Engineer: The site mixes exposed leucines and aromatic rings with acids and a lysine, so a binder has to cover greasy surface while accommodating charge. The target is a PTS EIIB type-3 domain-containing protein from Melissococcus plutonius.

Target sequence: MTTIYIYPKANVGLRGVAIGLDHKGLSLQKFSTTLKNKLENYIHSSCRKDIYVDVCDGSQSPEELLEKEEALVLISPYLKKEVKEKLPQIVLLTEDEFFSVSLDRIYRLIDNL

Starting 71-residue minibinder: SEAARLLAELVRYAGTPEGEEAFRRLQELIRNATEEEKAAYRHQMYAVARENMQNEIVGDHLHDLFQIANQ

Modelled complex:
């Protein structure tokens, strides 16, 4: 079982995020949900049953998520400065990917899980 | 350009009828766009997103505009 985490914003621990109204992140939630739905459709069409997609609330760091379980973390391009480790499971999204313009690279990463 | 002006109006007049009109015009502009134009509009929308996603009305409108551009 592998969880794909969409990481659109950070709480206090990942400083430098300027996105989000009152920090509830409702608009970020819509973009993240659109991305989540596209990944779930790809996973379903690929007959992959042990892969889950979840949108993080930012309370745990990407490194903490990787310690808990087998995961892939897809990080907002606007959190680039907050990425501490260059691990293959921590993937910095491009703007094209975050806004769901082109997901071919992400689909290939899913294929290799 | 017309997209840049409409995006500026969408931001400046967010939450007003004028902002909603700018939004409707942007939807139509993008629906009628070539793929090359859509690519250019997406880059303009990235610039708006970087500075304005804290405004939920702007963020919601941007989401809808990206949905059209990505079709």
């Amino acid at each position: 079982m592998t969880t794909i985490y969409i990481y659109p914003k950070a709480n206090v621990g990942l400083r430098g995020v300027a996105i989000g109204l009152d920090h509830k992140g409702l608009s970020l939630q819509k973009f993240s949900t659109t991305l989540k739905n596209k990944l779930e459709n790809y996973i379903h069409s690929s007959c992959r049953k042990d892969i889950y997609v979840d949108v993080c609330d930012g309370s745990q760091s990407p490194e903490e998520l990787l310690e808990k379980e087998e995961a892939l973390v897809l990080i907002s391009p606007y959190l680039k400065k907050e990425v501490k480790e260059k691990l293959p499971q921590i993937v910095l999204l491009t703007e094209d990917e975050f806004f769901s313009v082109s997901l071919d690279r992400i689909y290939r990463l899913i294929d290799n899980l | 350009s017309e997209a840049a002006r409409l995006l500026a109006e969408l931001v400046r007049y967010a939450g007003t009828p004028e902002g909603e009109e700018a939004f409707r015009r942007l939807q139509e502009l993008i629906r009628n766009a070539t793929e090359e134009e859509k690519a250019a509009y997406r880059h303009q929308m990235y610039a708006v997103a970087r500075e304005n996603m804290q405004n939920e009305i702007v963020g919601d409108h941007l989401h809808d505009l990206f949905q059209i551009a990505n079709q």

Analyst: Every structure and binding change here is computed, not measured. The binder uses helices 3 and 4 and the loop between them, with Tyr46 and Arg50 meeting the target's Asp96 and Glu95, and Phe66 against its Phe31 and Phe99. Each variant is built on the current lead and compared with it.

Engineer: Does Arg50→Tyr + Glu56→Lys raise, lower or preserve binding?

Analyst: It lowers predicted binding, and no reliable pose emerges. In helix 3, Arg50 forms a salt bridge with target Glu95, which tyrosine cannot replace. In helix 4, Glu56 rests against target Leu26, and lysine reverses its charge. Either substitution could be responsible.

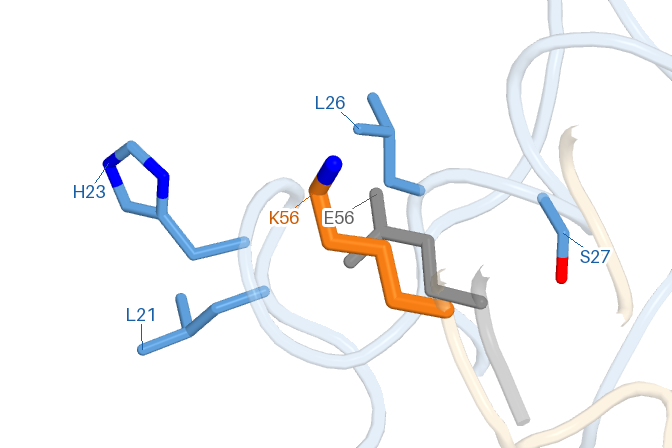
Glu56→Lys near target Leu21, His23, Leu26 and Ser27, with the old side chain gray, the new one orange and target residues blue. The close-ups each come from a single predicted structure, whose polar contacts are dashed; the discussion ignores those that don't recur across predictions.

Engineer: Will Met53→Phe let the binder engage more strongly?

Analyst: No, less strongly in the prediction, with the placement uncertain. The loop's Met53 lies against target Phe31, and a rigid ring may not fit where flexible methionine does.

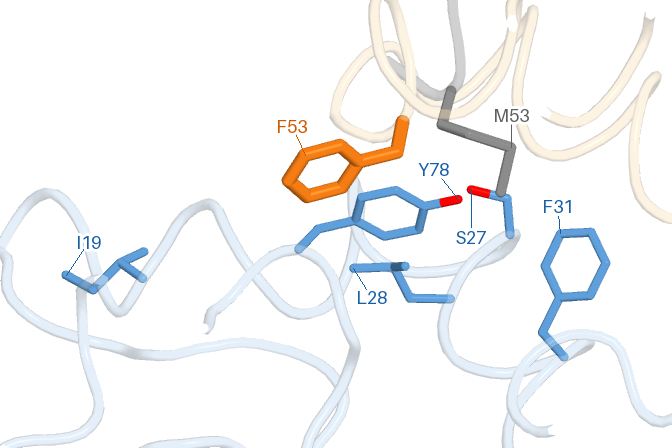
Met53→Phe near target Leu28, Phe31 and Tyr78.

Engineer: Is Tyr46→Phe + Glu56→Arg a better binder than the current lead?

Analyst: It is predicted to be poorer, and its pose is unresolved. Tyr46 contacts target Glu95, Asp96 and Phe99, hydrogen-bonding to Asp96. Phenylalanine lacks the hydroxyl, but position 56 also turns positive, so the causes cannot be separated.

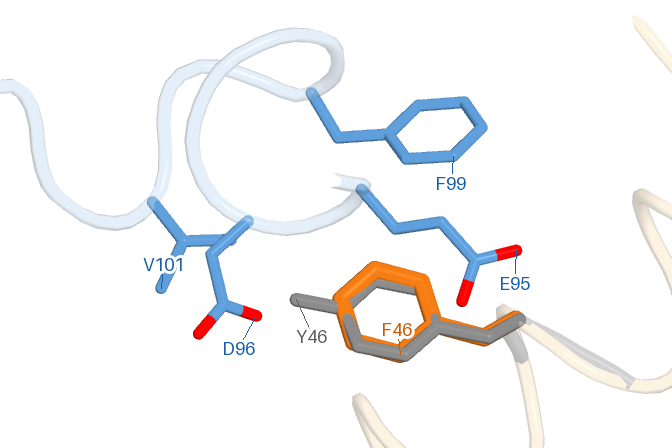
Tyr46→Phe near target Glu95, Asp96 and Phe99.

Engineer: Is binding preserved with Tyr46→Asp + Phe66→Tyr?

Analyst: No, predicted binding is reduced, without a dependable pose. Asp46 would bring negative charge to the target's acids, while Tyr66 would bring a hydroxyl to its nonpolar Phe31 and Phe99. Both are plausible costs.

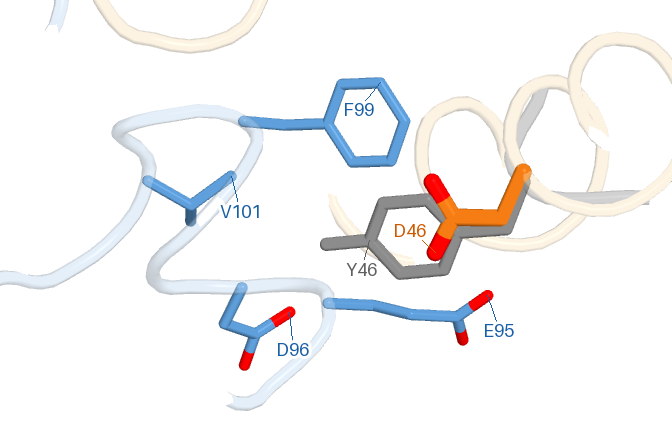
Tyr46→Asp, laid onto the earlier design's pose, near target Glu95, Asp96 and Phe99.

Engineer: Is Glu56→Asp a favourable change?

Analyst: It is predicted to be about neutral. The shorter acid still touches target Leu26 and sits near the like charge of target Asp22. The starting design remains the lead.

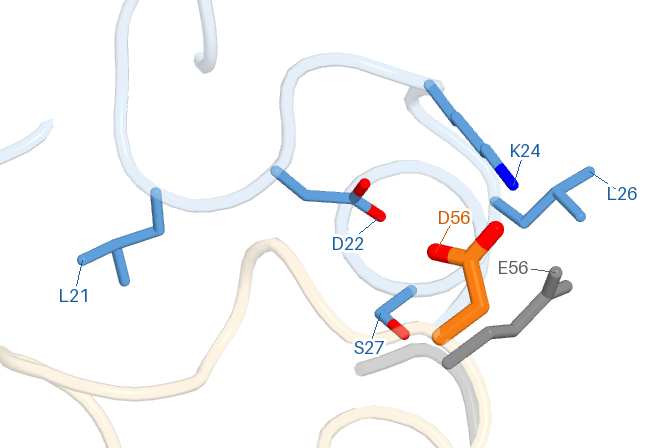
Glu56→Asp near target Asp22, Lys24 and Leu26.

Engineer: Which way does Ala49→Tyr move binding?

Analyst: It raises predicted binding greatly and becomes the lead. From helix 3, alanine reaches only target Phe99, whereas tyrosine also reaches Phe31 and Tyr78, probably filling vacant space among the rings. Binder Met53 switches from target Phe31 to Tyr78.

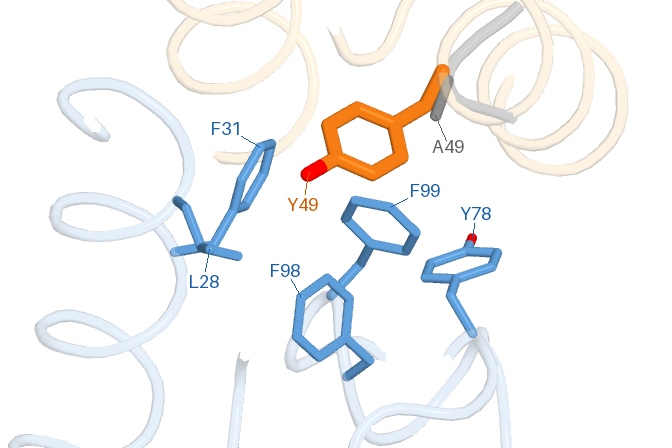
Ala49→Tyr among target Phe31, Tyr78, Phe98 and Phe99.

Engineer: Does Leu62→Ile strengthen engagement?

Analyst: No, the modelled engagement is weaker. Either side chain in helix 4 only grazes target Phe31. Binder Tyr49 gains a hydrogen bond to target Ser27, but binder His63 loses its bond to Thr34 and Asn70 leaves Val101. Isoleucine's branching may disturb the helix.

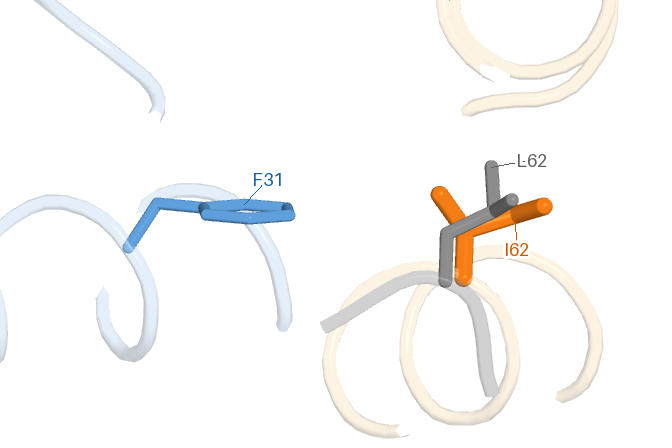
Leu62→Ile near target Phe31.

Engineer: Does Arg50→Gln make a better binder?

Analyst: No, a far poorer one by prediction. Glutamine retains contact with target Tyr78 but loses the salt bridge to Glu95, which suggests that the charge pairing matters.

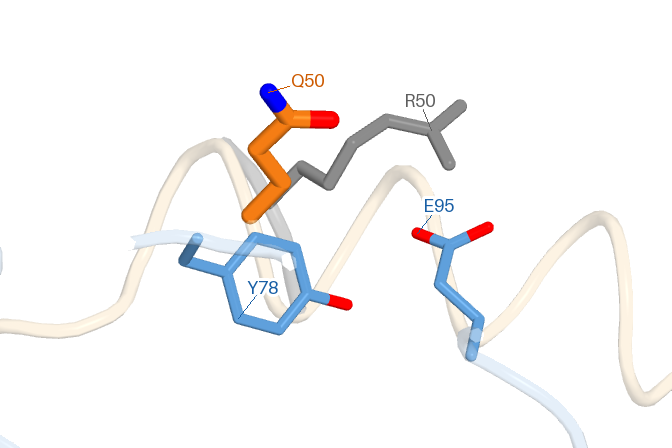
Arg50→Gln near target Tyr78 and Glu95.

Engineer: Does binding hold up with Asp60→Asn + Gln67→Lys?

Analyst: No, predicted binding falls steeply, and the pose is uncertain. Both sit in helix 4, where Asp60 pairs with target Lys30 and Gln67 brushes target Thr34. Removing an acid and adding a base may make this face less welcoming to Lys30, though neither is tested alone.

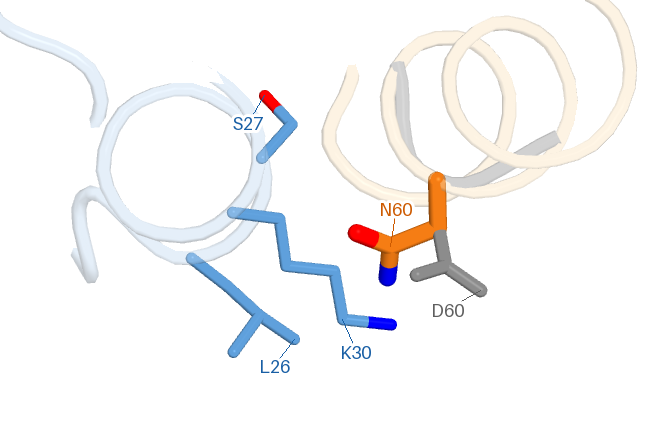
Asp60→Asn, laid onto the earlier design's pose, near target Leu26, Ser27 and Lys30.

Engineer: Is Leu62→Lys favourable?

Analyst: It is strongly unfavourable in the prediction and yields no trustworthy pose. Leucine's faint contact with target Phe31 doesn't explain that. Given the isoleucine result too, Leu62 may support the binder's own structure.

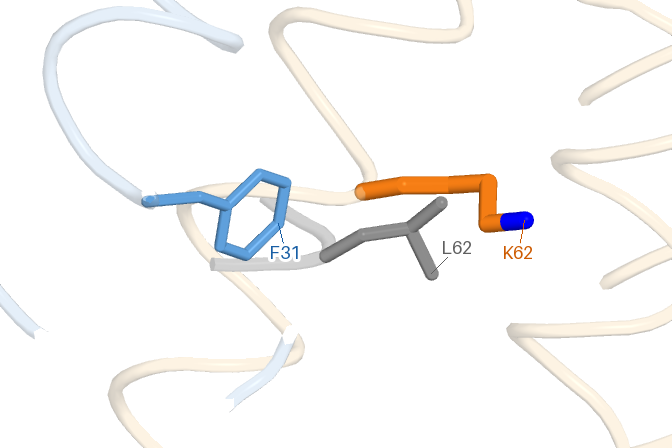
Leu62→Lys near target Phe31.

Engineer: What does Glu56→Asp + His63→Tyr do to binding?

Analyst: It raises predicted binding greatly, and both carry forward. In helix 4, His63 touches target Lys30 and Phe31 and hydrogen-bonds to Thr34. Tyr63 touches these residues and extends to Phe99. Glu56 bonds to the backbone of target Lys24, while Asp56 bonds to His23 and the backbone from Lys24 through Leu26. Binder Tyr49 also gains a bond to target Ser27. This variant alone cannot divide the credit.

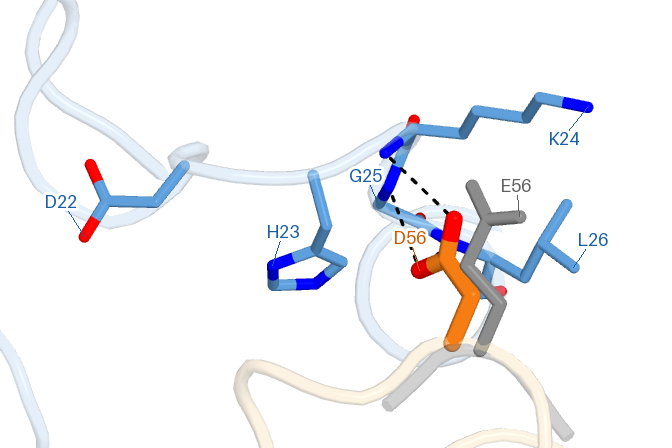
Glu56→Asp beside the target stretch from Asp22 to Leu26.

Engineer: Will the reversal Asp56→Glu give stronger engagement?

Analyst: No, it is predicted to be weaker. The longer acid keeps contact with target Leu26, but loses the hydrogen bonds and approaches the like-charged Asp22. Aspartate's shorter reach appears to help here, despite being neutral in the starting design.

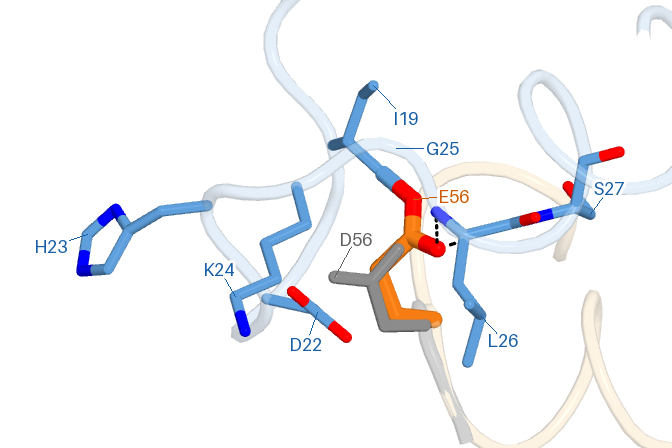
Asp56→Glu near target Asp22, His23, Lys24 and Leu26.

Engineer: Is the Phe66→Ile variant the better binder?

Analyst: Yes, it is predicted to be better and takes the lead. Both side chains meet target Phe99. Binder Tyr63 gains a hydrogen bond to target Thr34, although Asp56 loses its bonds to target His23 and Lys24. The smaller residue may give Tyr63 room to settle.

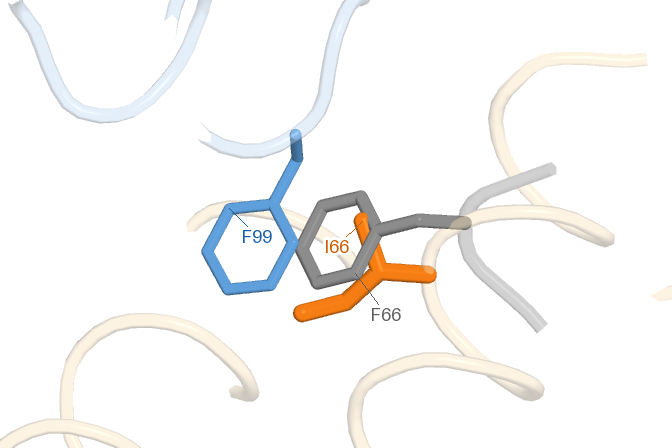
Phe66→Ile against target Phe99.

Engineer: Is binding maintained with Gln54→Tyr + Tyr63→Ile?

Analyst: No, predicted binding is much reduced, and the pose shifts. Loop position 54 goes from skimming target Leu21 and Asp22 to skimming Gly16. Ile63 keeps target Ser27 and Phe31 but loses Lys30, Phe99 and the Thr34 bond. That looks the likelier cause, though it is not isolated.

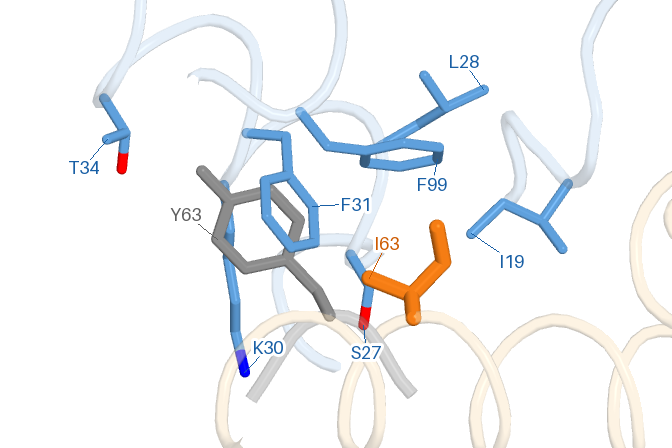
Tyr63→Ile near target Ser27, Lys30, Phe31, Thr34 and Phe99.

Engineer: Does Tyr49→Asn count as favourable?

Analyst: No, it is predicted to be highly unfavourable. Asparagine hydrogen-bonds to target Tyr78, but gives up the Ser27 bond and the ring's packing with Tyr78, Phe98 and Phe99. Like alanine, it is probably too small for this space.

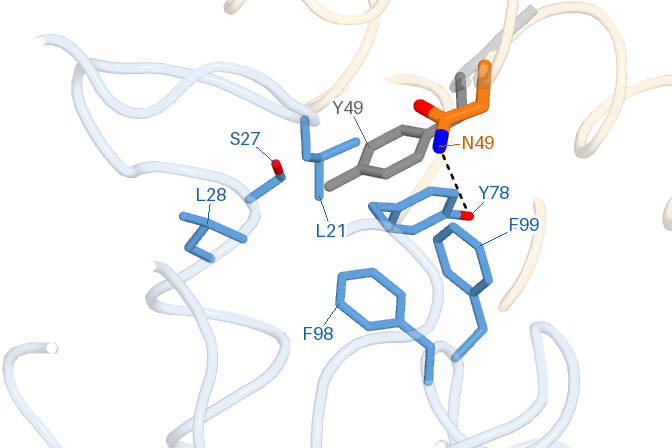
Tyr49→Asn near target Ser27, Tyr78, Phe98 and Phe99.

Engineer: Does Tyr63→His raise, lower or preserve binding?

Analyst: It lowers predicted binding sharply. Histidine keeps target Lys30, Phe31 and the Thr34 bond, but misses Ser27 and Phe99. The hydrogen bond alone seems insufficient, and tyrosine's reach probably contributes much of the earlier paired gain.

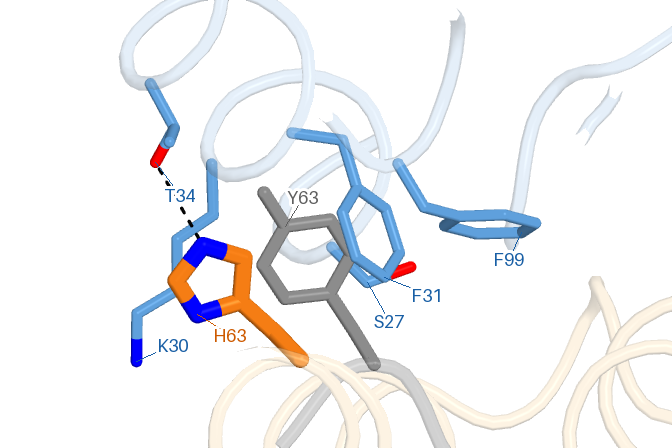
Tyr63→His near target Ser27, Lys30, Phe31, Thr34 and Phe99.

Engineer: Will Asp56→Glu + Ile66→Leu engage the target more strongly?

Analyst: No, less strongly as modelled. Leu66 still meets target Phe99, while Glu56 trades aspartate's packing against Leu26 for glancing contacts along target His23 to Leu26. This agrees with the previous glutamate reversal, but leaves leucine's own effect unknown.

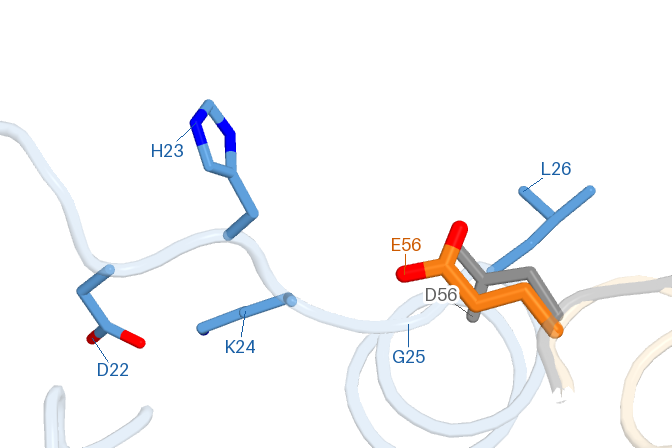
Asp56→Glu beside the target stretch from Asp22 to Leu26.

Engineer: Does Asp64→Ala improve on the current lead?

Analyst: No, it is predicted to bind more poorly. In this lead, Asp64 on helix 4 joins Asp60 in pairing with target Lys30. Alanine makes no lasting contact, and binder Tyr63 also slips off target Phe99. The salt bridge may help position the helix.

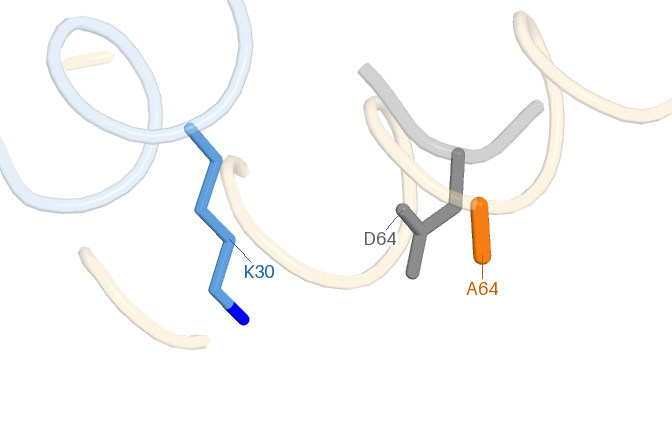
Asp64→Ala near target Lys30.

Engineer: Is binding preserved with Tyr63→Leu?

Analyst: No, predicted binding is reduced, and the binder shifts. Leucine retains target Ser27, Phe31 and Phe99 and adds Lys24 and Leu28, but loses Lys30 and the Thr34 bond. Binder Tyr49 also leaves target Ser27 and Phe98. Nonpolar contact apparently replaces only part of what tyrosine offers.

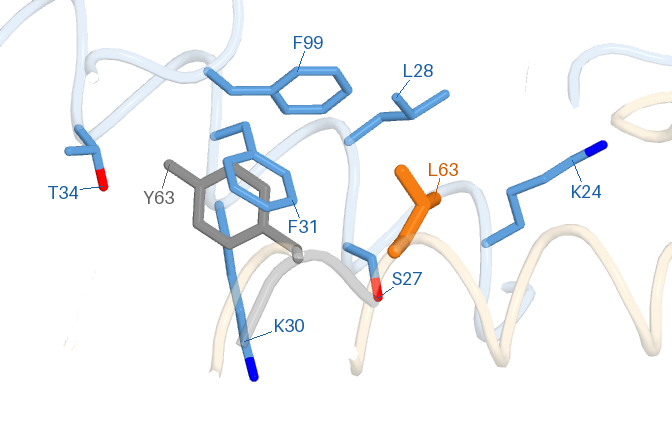
Tyr63→Leu near target Ser27, Leu28, Phe31, Thr34 and Phe99.

Engineer: Which design comes out best overall?

Analyst: The one carrying Ala49→Tyr + Glu56→Asp + His63→Tyr + Phe66→Ile. Its modelled interface is confident, and its predicted binding is far better than the starting design's.

Final sequence: SEAARLLAELVRYAGTPEGEEAFRRLQELIRNATEEEKAAYRHQMYAVYRENMQNDIVGDHLYDLIQIANQ

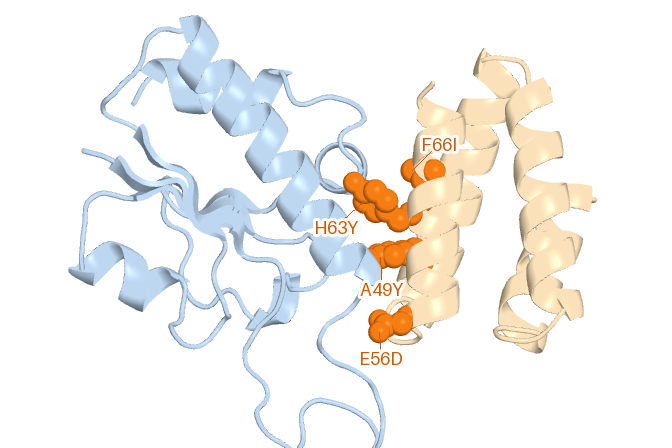
The whole final complex, with the target pale blue, the binder pale orange and side chains that differ from the start as orange spheres.

Engineer: What does this target want from a binder?

Analyst: The predictions favour tyrosines at binder positions 49 and 63, whose rings cover the target's aromatic patch around Phe99 while hydrogen-bonding to Ser27 and Thr34. Beside them, isoleucine is preferred to phenylalanine at 66. Around this core, they favour matched charges, with Arg50 facing target Glu95, Asp64 and probably Asp60 facing target Lys30, and a short acid at 56 by target Leu26. Tyr46 seems worth keeping for its bond to target Asp96, though it is never changed alone.

They disfavour shrinking Tyr49 or Tyr63, removing the salt bridges, putting phenylalanine at 53, and replacing Leu62 with isoleucine or lysine, even though it scarcely meets the target.